A phenylalanine at the end of a short, oily helix marks this site on a bacterial 2Fe-2S ferredoxin-type domain-containing protein, the target of a 94-residue minibinder. All structures here are models, and each change's effect on binding was computed rather than measured.

Target sequence: MPELFFVNENKRIDIGMGMNLREAAIDSEIDVYSNIFTKLFNCRGNGICGTCVVKIEAESIDPPNKIEEKKLKKKLMVDPSLRLACQLNVKNDMKIYTA

Starting binder: SKEKVYNFLKGEAEDMVKRMEKYAKENNLKLIDPRIYRDKNGNVILKAAMQDKNGQYMLFKNVMGLDKDGDAFIDPSVIKDYDPKIAEEFLKQQ

The predicted pose of the binder on its target:
Amino acid sequence: MPELFFVNENKRIDIGMGMNLREAAIDSEIDVYSNIFTKLFNCRGNGICGTCVVKIEAESIDPPNKIEEKKLKKKLMVDPSLRLACQLNVKNDMKIYTA
Amino acid sequence: SKEKVYNFLKGEAEDMVKRMEKYAKENNLKLIDPRIYRDKNGNVILKAAMQDKNGQYMLFKNVMGLDKDGDAFIDPSVIKDYDPKIAEEFLKQQ
């Protein structure tokens, strides 16, 4: 079972292969929405807002998808490890940095 | 269709109003005149104000629609001001 390590929260969870990262974080009481705008105006994982931004460290990770490339565009130029939690299905161990 | 996207974004805006209601209650803010409407460009607009105990207004506007590529977007903004005339005019304008 993949292990997720939420570094800022110092929390480790084991989850099923292929589970959605945003859902796993919320189920574990991890807040992916760090400010008033993202708390009020997020799209609840529908992929239209780009507010569920996390930094990921993993041995293997799928490349950013079309939604991630469009919503993270300038942020990916600065830090290519940034991903949208709502767009990731967990396949292996990951370290996750929330805002 | 454009009406299908509008209905989806309207639903998202309605959920955002519910979040604003909860946030205002939890943070002891006064939520003023939240409204959702469609502008002349077909965008879904959410407007509201929140006033804190010091009298400062946060004037929220969220524009939601389709960009030139046909992809949905959300574009929120806030203006802070103490002047109730500015808040009144902001909330009246569509």

That phenylalanine, Phe41, lay between the target's helical Ile36, Phe37 and Leu40 and its loop bearing Cys43, Arg44, Ile48 and Cys49. The binder covered this surface with its first helix and last two strands, while its aspartates reached target Lys70.

## Design 1: Y23M, P76W, D81T

Binder Tyr23 rested against target Ile36 and Leu40, Pro76 met target Phe41, and Asp81 had no lasting contact. Predicted binding was stronger, and the changes were kept. Met23 and Trp76 retained the old contacts, with Met23 adding target Lys39 and Trp76 adding target Phe37 and Thr51. The broad indole ring plausibly buried more hydrophobic surface, though its contribution was not isolated.

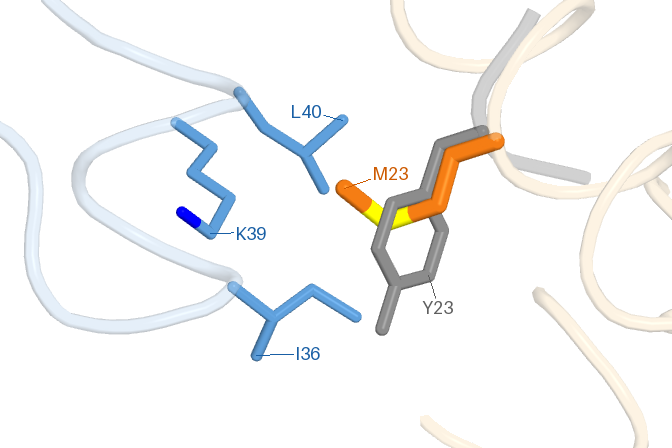
Y23M beside target Ile36, Lys39 and Leu40, with the old side chain gray, the new one orange and target residues blue. Only one of the repeated predictions is pictured each time, with dashes for its possible hydrogen bonds; the description keeps to bonds found in a majority of the models.

## Design 2: N62I, D67E, A72W

In the binder's strands, Asn62 touched target Phe41, Asp67 paired with target Lys70, and Ala72 met target Ile48 while making a backbone hydrogen bond to target Lys71. The design was far inferior by the score and could not be placed reliably. Tryptophan may have been too bulky for alanine's space.

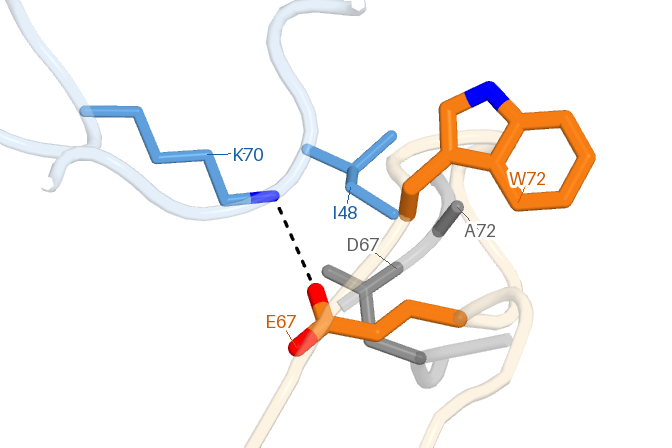
A72W and D67E near target Ile48 and Lys70.

## Design 3: E12M

Glu12, on the binder's first helix, formed a salt bridge with target Arg44. Replacing it was predicted to improve binding, making this the best design so far. Met12 lay against target Cys43, while binder Phe8 gained contact with target Ile48, and binder Arg19 with target Asn42 and Arg44. A flexible, nonpolar side chain apparently suited this loop better than a charge.

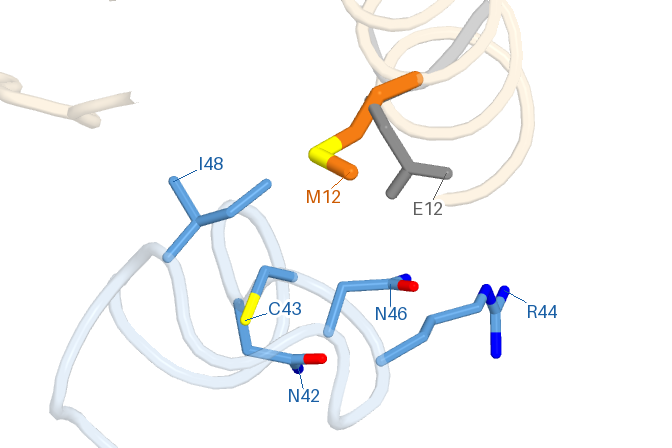
E12M beside target Asn42, Cys43, Arg44, Asn46 and Ile48.

## Design 4: F8Y, D67Y, V78I

Binder Phe8 touched target Asn46 and Ile48, Asp67 paired with target Lys70, and Val78 met target Phe37. The modelled interaction got much weaker. Tyr8 lost target Asn46, Tyr67 lost the salt bridge, and Ile78 kept its partner. Which change did the damage was unclear.

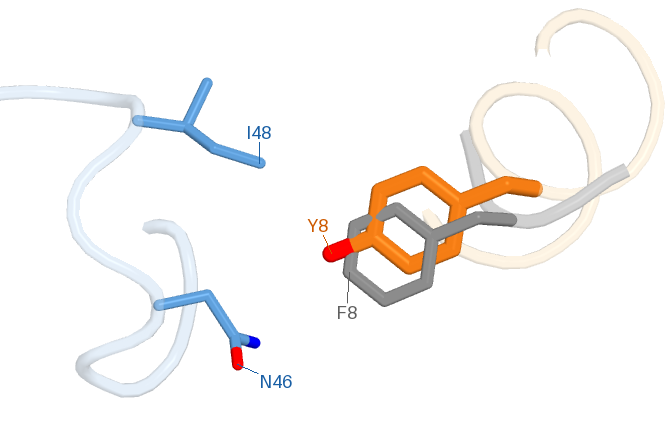
F8Y beside target Asn46 and Ile48.

## Design 5: M12W, F60Y, I74V

Binder Met12 touched target Cys43, Phe60 covered target Phe37, Leu40 and Phe41, and Ile74 met target Cys43, Ile48 and Cys49. Predicted binding was far weaker, and no dependable arrangement emerged. Crowding by tryptophan or burial of tyrosine's hydroxyl could have contributed.

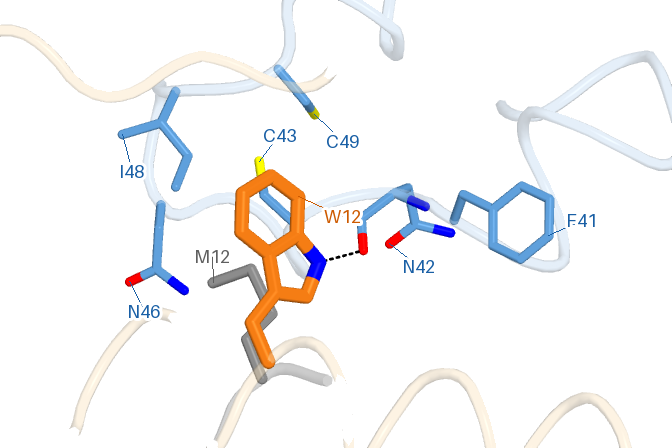
M12W near target Phe41, Cys43, Ile48 and Cys49.

## Design 6: M16I, F60G, W76M

The binder's Met16, Phe60 and Trp76 converged on target Phe41. These changes were predicted to impair binding severely, and the binder's position became uncertain. Removing both aromatic side chains probably stripped cover from the target helix, and glycine tends to destabilize strands.

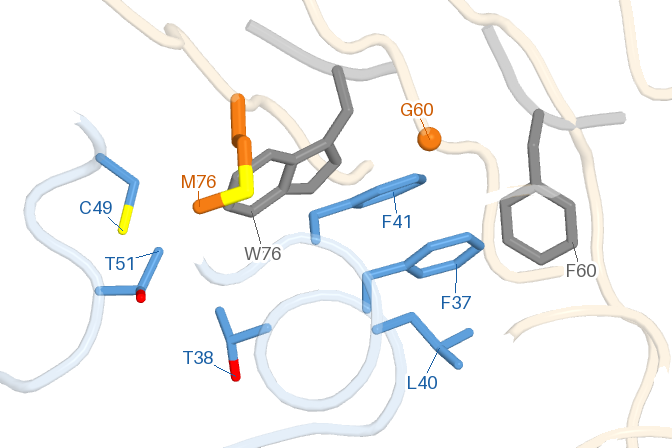
W76M and F60G near target Phe37, Leu40, Phe41 and Thr51.

## Design 7: M50I, F60I, I86V

Binder Met50 grazed target Leu40, Phe60 spanned target Phe37, Leu40 and Phe41, and Ile86, on the second helix, had no regular partner. The design was predicted to bind more tightly and became the best design so far. Ile60 touched only target Phe41, Ile50 and Val86 made no lasting contact, and binder Met58 gained target Phe37. The contacts offered little explanation, though isoleucine's preference for strands may have helped.

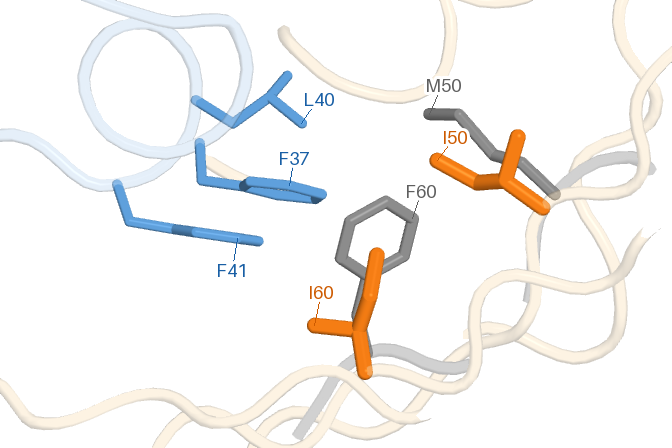
F60I and M50I near target Phe37, Leu40 and Phe41.

## Design 8: M58F, I74P, V78I

Binder Met58 and Val78 touched target Phe37, while Ile74 lay against the target loop. Predicted binding was weaker. Phe58 lost steady contact, Pro74 kept only target Cys49, and Ile78 still met target Phe37. Proline, which lacks a backbone hydrogen-bond donor, may also have distorted the strand.

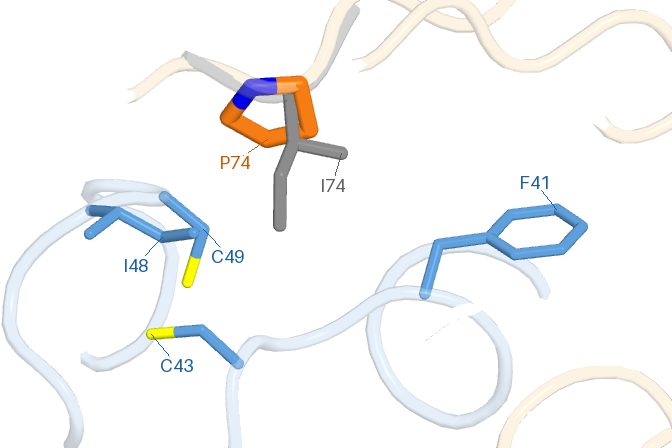
I74P near target Phe41, Cys43, Ile48 and Cys49.

## Design 9: M16F, F73L, V78I

Binder Met16 met target Phe41, Phe73 brushed target Ile48 and Lys71, and Val78 touched target Phe37. The result was far inferior by the score. The new residues kept those partners, but binder Asn62 lost target Phe41 and binder Asp71 sat less snugly against target Lys70. A rigid ring at position 16 may have displaced its neighbors.

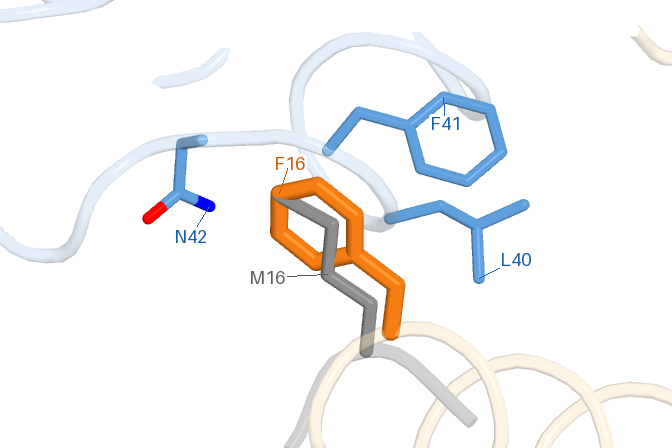
M16F beside target Leu40, Phe41 and Asn42.

## Design 10: D15Q, N62Q, D71N

Binder Asp15 and Asp71 formed salt bridges with target Arg44 and Lys70, respectively, and Asn62 touched target Phe41. The modelled interaction got far weaker, leaving no trustworthy placement. Neutralizing both acids may have removed useful attraction.

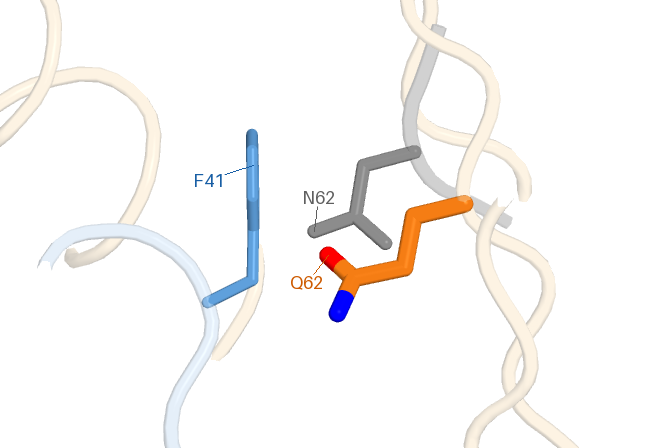
N62Q beside target Phe41.

## Design 11: D15N, R19Y, I74E

Binder Arg19 hydrogen-bonded to the backbone of target Lys39, Leu40 and Asn42, Asp15 paired with target Arg44, and Ile74 met the target loop. Predicted binding was much weaker, and the complex was poorly defined. Tyrosine likely could not reproduce arginine's bonds, and glutamate brought charge to a nonpolar patch.

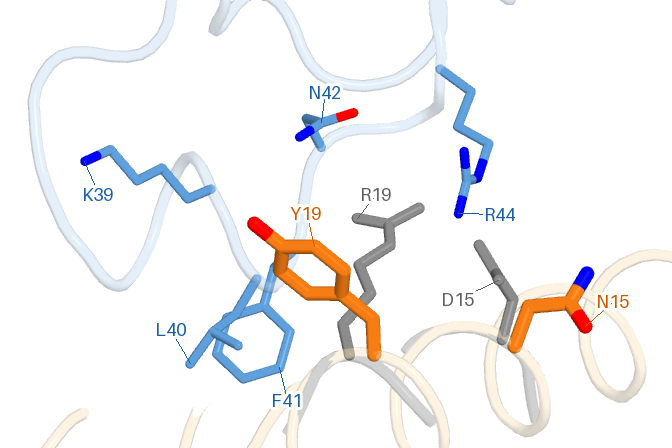
R19Y and D15N, overlaid on the earlier design's pose, near target Lys39, Leu40, Asn42 and Arg44.

## Design 12: R19V, M20W, A72M

Next to binder Arg19 and its bonds to the target backbone, Met20 touched target Leu40 and Phe41. Binder Ala72 met target Ile48. The design was predicted to bind far more weakly, with no convincing fit. Lost hydrogen bonds and added bulk were both plausible causes.

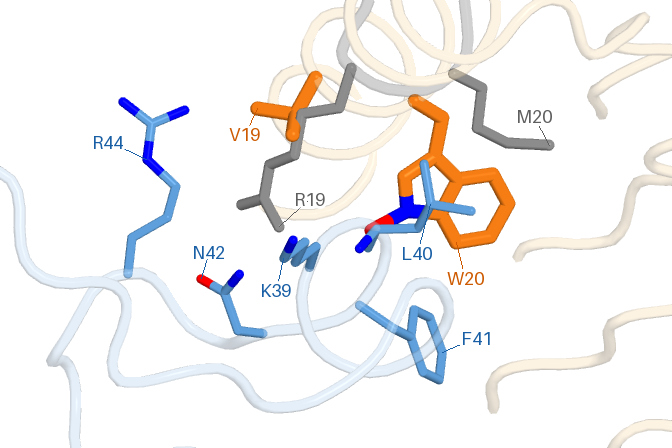
R19V and M20W near target Lys39, Leu40, Phe41 and Asn42.

## Design 13: R19E, N62F, A72I

Binder Arg19 held the end of the target helix, while Asn62 and Ala72 touched target Phe41 and Ile48, respectively. The changes were predicted to impair binding greatly, and no reliable complex emerged. Glutamate cannot donate hydrogen bonds to backbone carbonyls, which may have mattered alongside crowding on the strands.

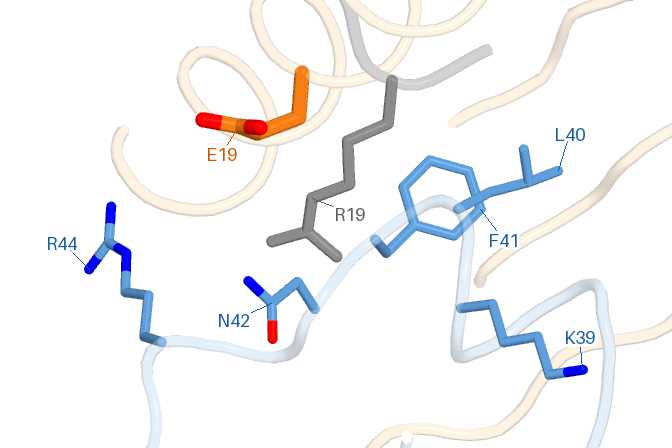
R19E near target Lys39, Leu40, Asn42 and Arg44.

## Design 14: D15Y, M23W, W76L

Binder Asp15 paired with target Arg44, Met23 touched target Ile36 and Leu40, and Trp76 covered target Phe37, Thr38, Phe41 and Thr51. The design was inferior by the score. Trp23 kept the same partners, but Tyr15 met target Arg44 without a salt bridge and Leu76 missed both threonines. Either loss could have been responsible.

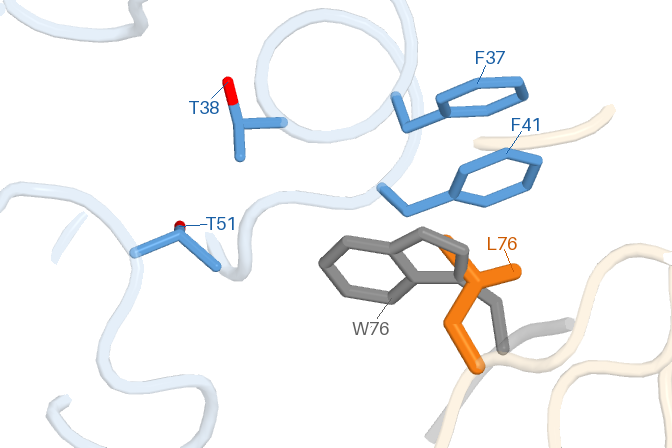
W76L beside target Phe37, Thr38, Phe41 and Thr51.

## Design 15: D15N, M23I, I74V

Binder Asp15 bridged to target Arg44, Met23 met the target helix, and Ile74 met the target loop. Predicted binding was far weaker. Ile23 preserved its contacts, but Asn15 let go of target Arg44 and Val74 no longer reached target Cys43, suggesting that charge, reach or both mattered.

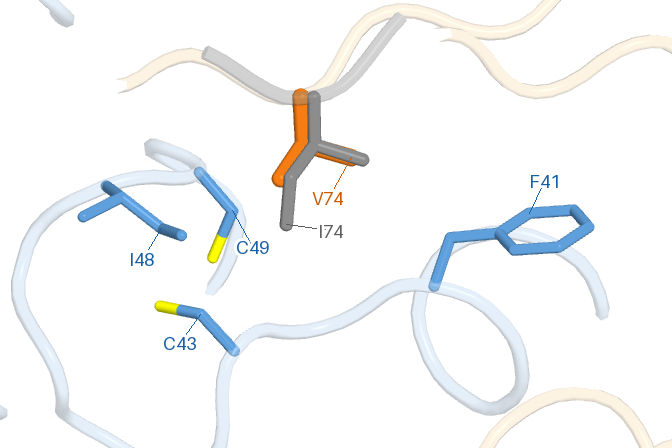
I74V near target Phe41, Cys43, Ile48 and Cys49.

## Design 16: L9Y, M58V, D67K

Binder Leu9 had no persistent contact, Met58 touched target Phe37, and Asp67 paired with target Lys70. The modelled interaction got stronger, and the changes were kept. Tyr9 skimmed target Ile48 and Val58 retained target Phe37, while binder positions 67 and 69 lost their salt bridges. These contacts did not explain the gain.

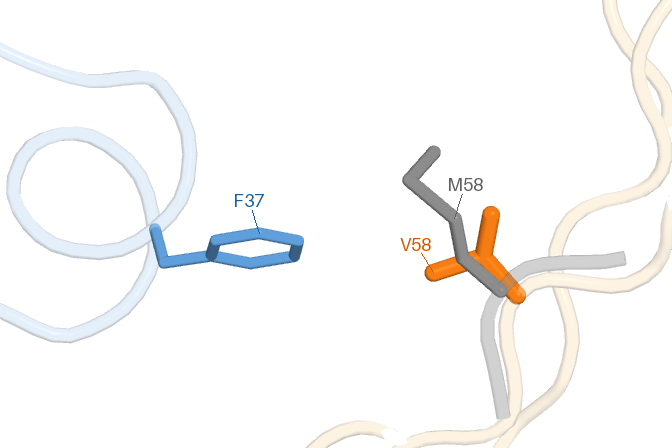
M58V beside target Phe37.

## What this target wants

Design 16 was the overall best, far superior to the start by the score. It carried L9Y, E12M, Y23M, M50I, M58V, F60I, D67K, P76W, D81T and I86V, and its interface was confidently predicted.

Final binder: SKEKVYNFYKGMAEDMVKRMEKMAKENNLKLIDPRIYRDKNGNVILKAAIQDKNGQYVLIKNVMGLKKDGDAFIDWSVIKTYDPKVAEEFLKQQ

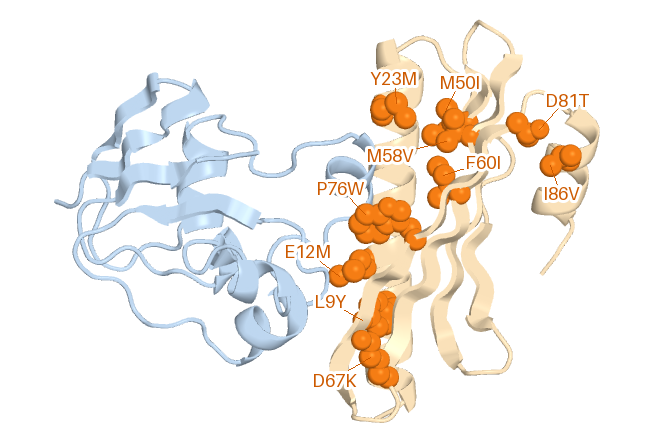
The final complex, with the target pale blue, the binder pale orange and side chains that differ from the start as orange spheres.

The predictions favored a hydrophobic cradle for the target helix: flexible methionines at binder positions 16, 20 and 23, compact branched residues at 58, 60 and 78, and a broad tryptophan at 76, with polar Asn62 beside target Phe41. Against the target loop, they favored binder Phe8, Ile74, a small Ala72 and Met12, the only change tested alone.

The favored polar contacts were binder Arg19's hydrogen bonds to the target backbone and the salt bridges from binder Asp15 and Asp71 to target Arg44 and Lys70. Those from binder positions 12, 67 and 69 appeared dispensable.

Every losing design combined several changes, so the warnings are tentative. The predictions disfavored designs that replaced Arg19, neutralized Asp15, enlarged Asn62, Ala72 or Val78, shrank Trp76, or traded Ile74 for something shorter or charged.